# Antibody Fv contacts with a putative gamma-glutamylcyclotransferase

The target is a putative gamma-glutamylcyclotransferase from Chloroflexota.

Target sequence: MFNILFTYGTLQYPDVQQAVFGRVTQMTPDILDGFIKEQIVLGDNSYPIIRQNPKTFVIGKRMQVTPEELVLIDRYETSAYRRIRVTLRSGLSAWVYCE

Starting Fv, numbered sequentially along each chain: VH: EVQLVQSGAEVKKPGESLRISCKGSGYTFILYKIEWVRQMPGKGLEWMGDIDPRDSTTTYSPSFQGHVTISADKSISTAYLQWSSLKASDTAMYYCARRELDDPRGLDYWGQGTLVTVSS VL: DIVMTQTPLSLPVTPGEPASISCKSSQSLLNEEYELQALTWYLQKPGQSPQLLIYWASRRASGVPDRFSGSGSGTDFTLKISRVEAEDVGVYYCQNTKKPPYTFGQGTKLEIK

All structures and outcomes here are computed predictions, and none has been measured experimentally.

## Light CDR2 and heavy CDR1

In round 1, light R59→S scores above the starting design and becomes the baseline. The arginine lies against target F57, whereas serine only grazes it, and heavy D103 gains contact with target K37. A large charged side chain may be unnecessary beside this aromatic ring.

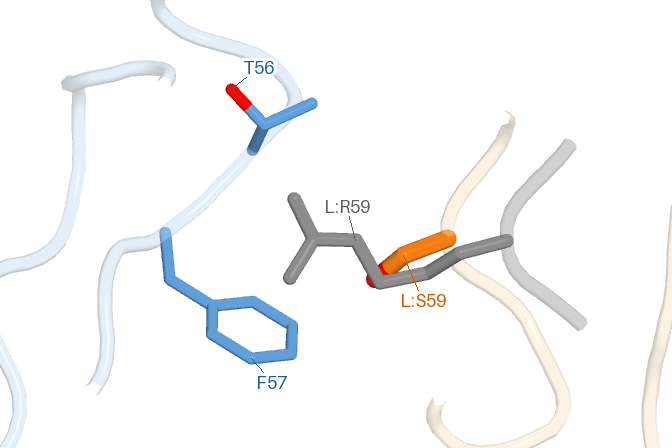
Light R59→S near target T56 and F57, with the old side chain gray, the new one orange and target residues blue. Throughout, dashed lines are the polar contacts of just the one model drawn; only those that persist from model to model count as bonds in the text.

In round 2, heavy T28→I is predicted to be tolerated, scoring level with the baseline, and is not kept. Threonine skims target N45, S46 and Y47, while isoleucine settles against N45 and Y47. The closer fit brings no evident advantage alone.

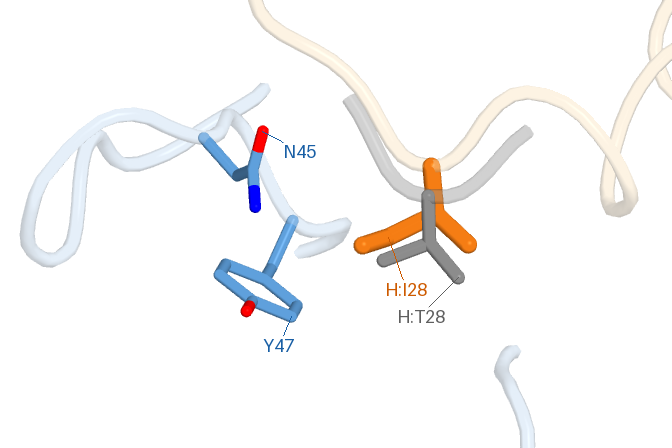
Heavy T28→I beside target N45 and Y47.

## Light CDR1 and the heavy-chain loops

Round 3 combines heavy L101→A with light L36→Q and underperforms in silico. Alanine gives up a faint contact with target Y13. Glutamine keeps the leucine's contact with target F57 but loses I31, and the antibody shifts position. Loss of hydrophobic surface is a plausible cause, though the changes cannot be separated. Neither is kept.

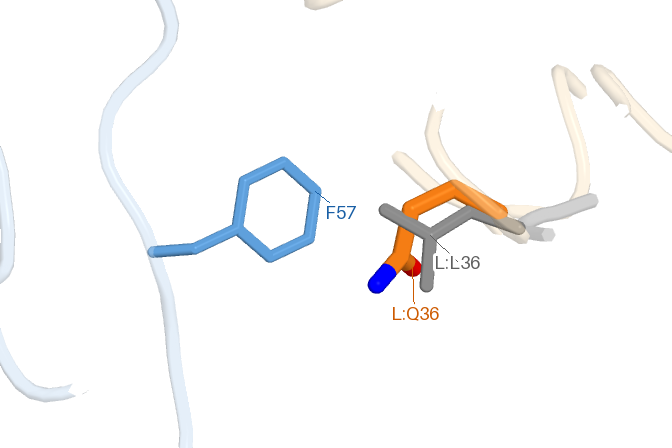
Light L36→Q beside target F57, with the previous binder superimposed on the new pose.

Round 4 pairs heavy P104→G with light Y34→H, and predicted binding is weaker. The tyrosine spans target P29, I31 and I59 and hydrogen-bonds to the G60 backbone, but histidine retains only I59. Glycine loses the proline's marginal contact with target I59, which heavy D103 also leaves. The smaller, more polar ring probably covers this patch poorly, and glycine may loosen its loop. The baseline stands.

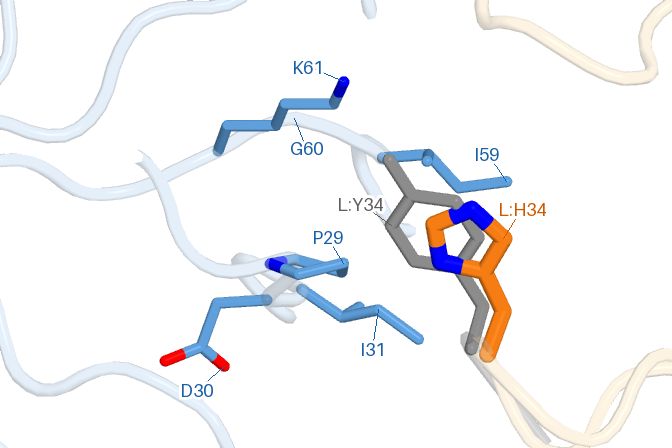
Light Y34→H among target P29, D30, I31, I59, G60 and K61.

In round 5, heavy L31→Q with light Y34→Q scores far below the baseline and is dropped. Beforehand, the leucine rests against target T10 and Y13, and the tyrosine covers the patch around target I31. The variant cannot be placed reliably on the target, so its contacts are unknown. Losing the aromatic ring may contribute, as in round 4.

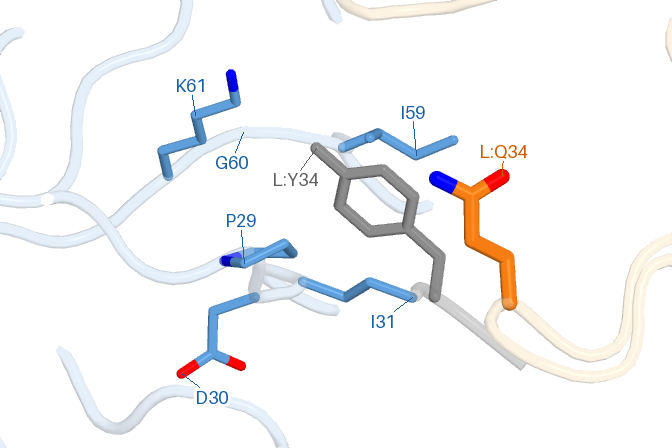
Light Y34→Q with target P29, D30, I31, I59, G60 and K61.

Round 6 introduces heavy L31→N and light E33→D, which together outperform the baseline in silico and are carried forward. Asparagine gives up target T10 but stays against Y13 and adds a backbone hydrogen bond with it. The shorter light-chain acid still meets target P29. The new bond may offset losses elsewhere, including the bond between heavy G26 and target S46, but neither change is tested alone.

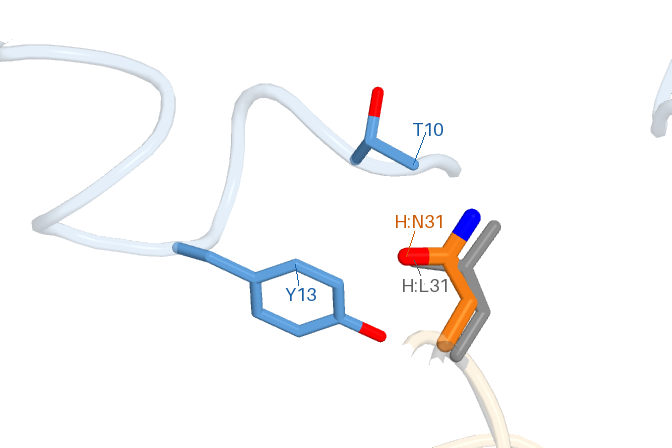
Heavy L31→N beside target T10 and Y13.

In round 7, heavy R98→V leaves predicted binding about the same and is not adopted. A glancing contact with target Q39 disappears, while heavy G26 regains its bond to target S46. The arginine appears to contribute little directly.

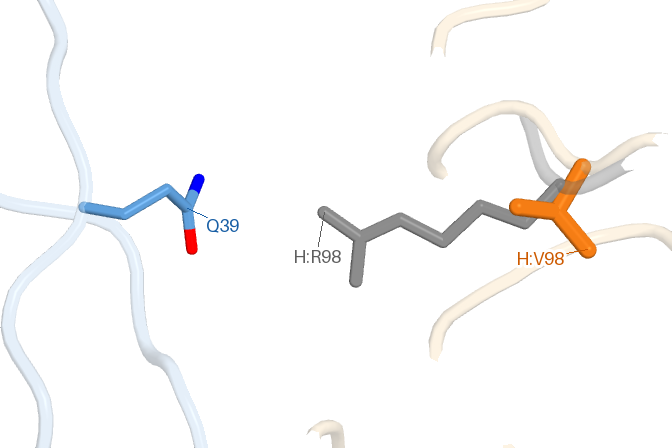
Heavy R98→V near target Q39.

Light L36→F, in round 8, is predicted to be damaging, so leucine stays. Leucine touches target I31 and F57, whereas phenylalanine meets I59 instead. Together with round 3, this suggests that the site depends on leucine's branched shape as well as its hydrophobicity.

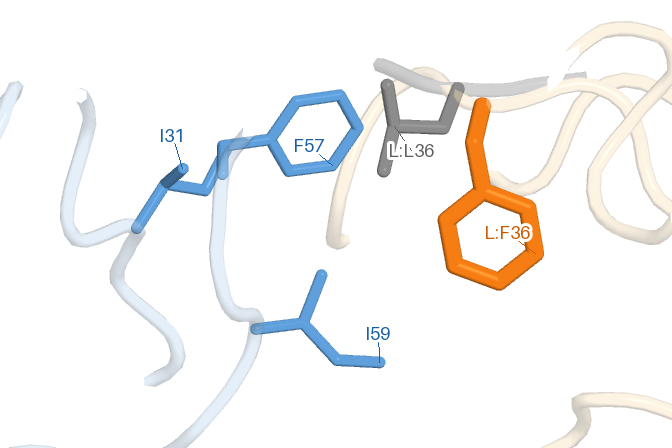
Light L36→F among target I31, F57 and I59.

## Heavy CDR1 and CDR3

Round 9 makes heavy Y27→H, T28→I and D102→E; predicted binding is stronger, and all three enter the baseline. Each original residue makes only slight contact. Now heavy H27 forms a backbone hydrogen bond with target N45, heavy I28 lies against target N45 and Y47, and heavy G26 bonds to target S46 again.

Heavy E102 rests against target Q12 and Y13 and forms a salt bridge with K61, plausibly because glutamate reaches farther than aspartate. Since the isoleucine alone is neutral in round 2, the gain probably comes from the other changes or from the combination.

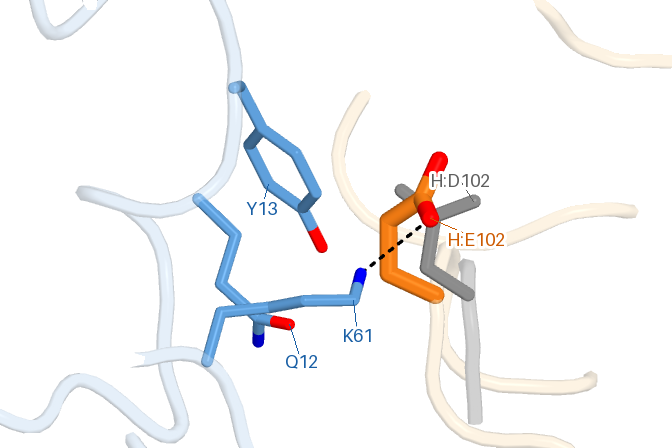
Heavy D102→E among target Q12, Y13 and K61.

In round 10, heavy E100→I with heavy P104→A scores below the baseline and is discarded. Isoleucine cannot reproduce the glutamate's salt bridge to target K37, and alanine loses the proline's slight contact with target I59. The missing charge pair is a likely cause, although altered loop geometry may contribute.

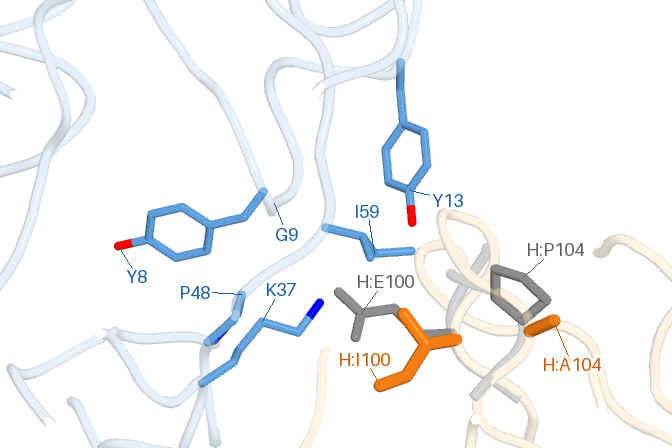
Heavy E100→I and P104→A with target residues including Y13, K37 and I59.

Round 11 tests heavy Y32→I alone, which underperforms in silico and is not kept. The tyrosine merely brushes target Q39, and isoleucine has no persistent contact. However, the backbone hydrogen bonds from heavy G26, H27 and N31 to target S46, N45 and Y13 are lost. The ring may therefore support the loop shape that those bonds require.

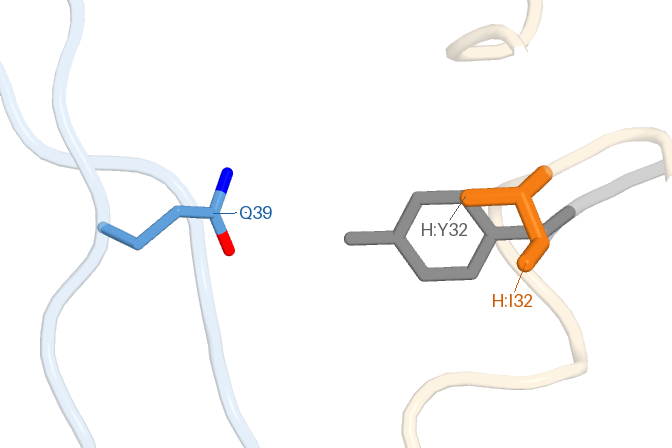
Heavy Y32→I near target Q39.

With heavy I28→E and Y32→S in round 12, predicted binding is weaker and the baseline holds. Glutamate exchanges contact with target N45 and Y47 for contact with S46 and a hydrogen bond to its backbone. Serine loses touch with target Q39. Heavy G26 and N31 again lose their backbone bonds, consistent with a structural role for the tyrosine.

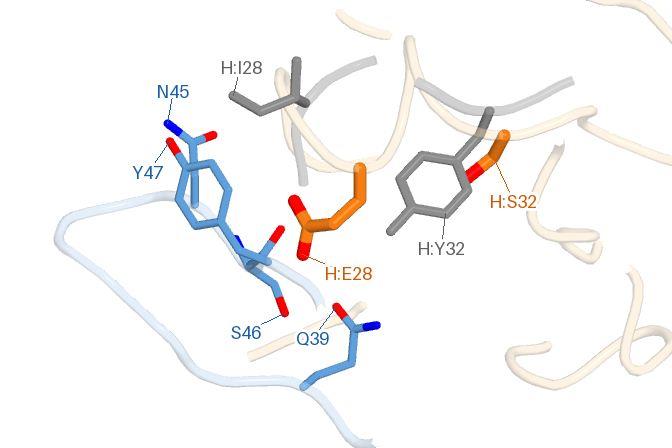
Heavy I28→E and Y32→S near target Q39, N45, S46 and Y47.

## Heavy CDR2 and its neighbouring loops

In round 13, heavy D55→K with heavy R99→A is predicted to be advantageous and becomes the baseline. Neither position holds a lasting target contact before or after, and heavy N31 and E102 lose some packing against target Y13. The contacts do not explain the gain.

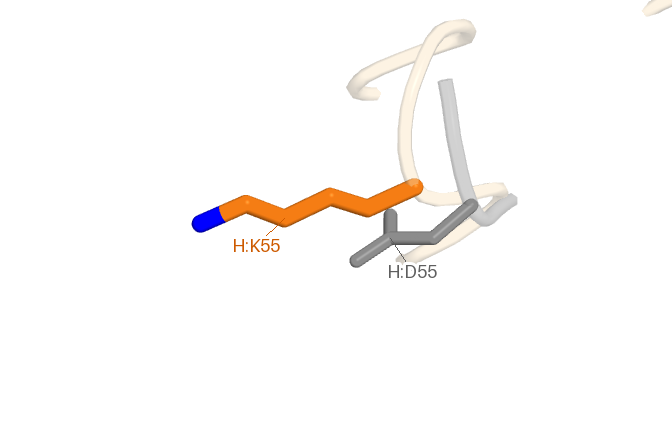
Heavy D55→K, with no target residue near enough to be drawn.

Round 14 brings heavy G26→A, I28→V and R105→K, and scores far below the baseline. Alanine loses the glycine's backbone bonding to target S46 and only skirts D44 and N45. Valine leaves target N45 and Y47, while lysine, like arginine, holds a positive charge near target K37. Heavy H27 and N31 also lose their backbone bonds. Glycine may allow a conformation that alanine disfavors, but its effect is not isolated. None of the changes is kept.

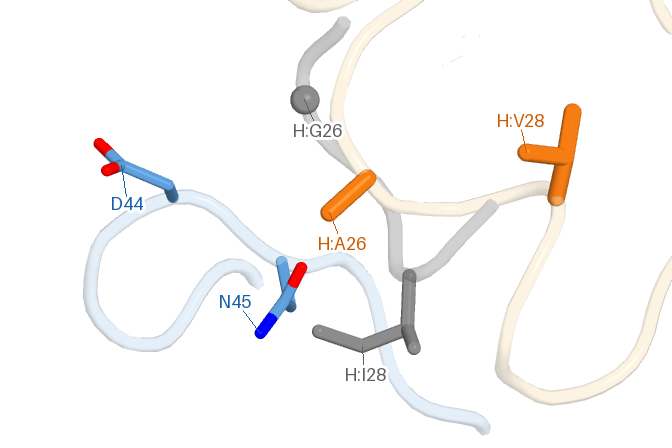
Heavy G26→A and I28→V near target D44 and N45, with the previous binder superimposed on the new pose.

In round 15, heavy N31→V, Y32→F and E100→D together underperform in silico and are dropped. Valine lies against target Y13 and P48, phenylalanine meets target Q39, and aspartate preserves the salt bridge to target K37. Yet the backbone bonds at heavy positions 26, 27 and 31 disappear. The added packing seems not to compensate for them.

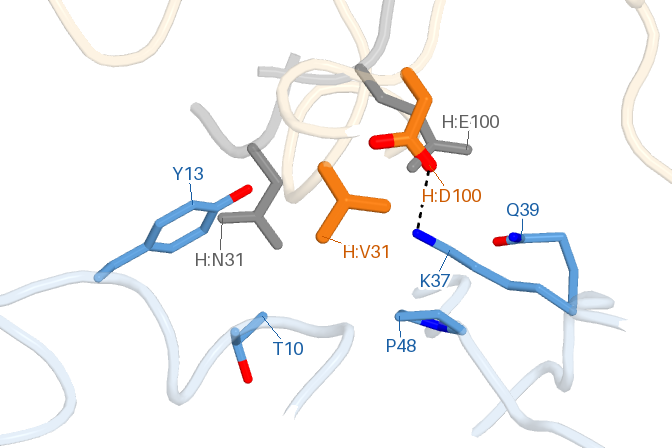
Heavy N31→V and E100→D with target T10, Y13, K37, Q39 and P48.

Round 16 combines heavy R54→K and P104→L; predicted binding is weaker, and the baseline is unchanged. Lysine keeps the salt bridge to target D15 but loses Y13, which may suit arginine's broad, flat end better. Leucine loses the proline's faint contact with target I59, and light Y34 withdraws from target D30 and I31. A new salt bridge between light E35 and target R89 apparently does not make up the difference.

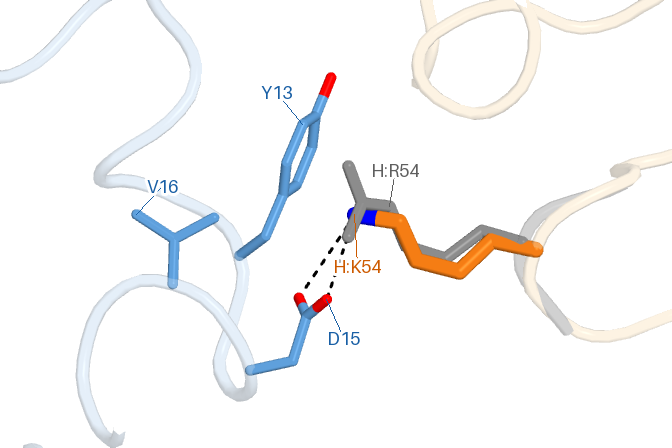
Heavy R54→K beside target Y13, D15 and V16.

## The whole interface

The best design comes from round 13 and scores far above the start, with a confidently predicted interface. It carries heavy Y27→H, T28→I, L31→N, D55→K, R99→A and D102→E, plus light E33→D and R59→S.

Final Fv: VH: EVQLVQSGAEVKKPGESLRISCKGSGHIFINYKIEWVRQMPGKGLEWMGDIDPRKSTTTYSPSFQGHVTISADKSISTAYLQWSSLKASDTAMYYCARAELEDPRGLDYWGQGTLVTVSS VL: DIVMTQTPLSLPVTPGEPASISCKSSQSLLNEDYELQALTWYLQKPGQSPQLLIYWASSRASGVPDRFSGSGSGTDFTLKISRVEAEDVGVYYCQNTKKPPYTFGQGTKLEIK

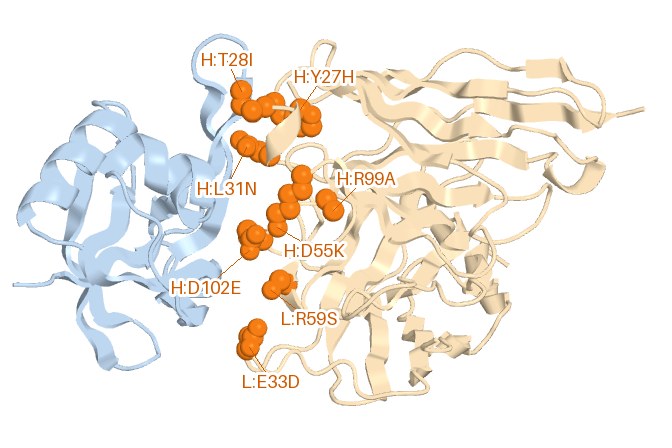
The final complex, with the target pale blue, the binder pale orange and side chains that differ from the start as orange spheres.

In heavy CDR1, the predictions favor backbone hydrogen bonds to target S46, N45 and Y13, made here by glycine at 26, histidine at 27 and asparagine at 31. Isoleucine at heavy 28 covers target N45 and Y47, and tyrosine at heavy 32 appears to support the loop.

They also favor complementary charges: acids at heavy 100 and 103 for target K37, glutamate at heavy 102 for target K61, and arginine at heavy 54 for target D15 and Y13. The target's hydrophobic patch of P29, I31, F57 and I59 is matched by aromatic light Y34 and W56 and aliphatic light L36, while a small serine suffices at light 59.

The predictions argue against smaller polar residues at light 34, a polar or aromatic residue at light 36, and loss of the acid at heavy 100. They also disfavor replacing heavy G26, Y32 or P104, or trading backbone hydrogen bonds for extra packing. Of these cautions, only light L36→F and heavy Y32→I rest on single changes; the others are inferred from combinations.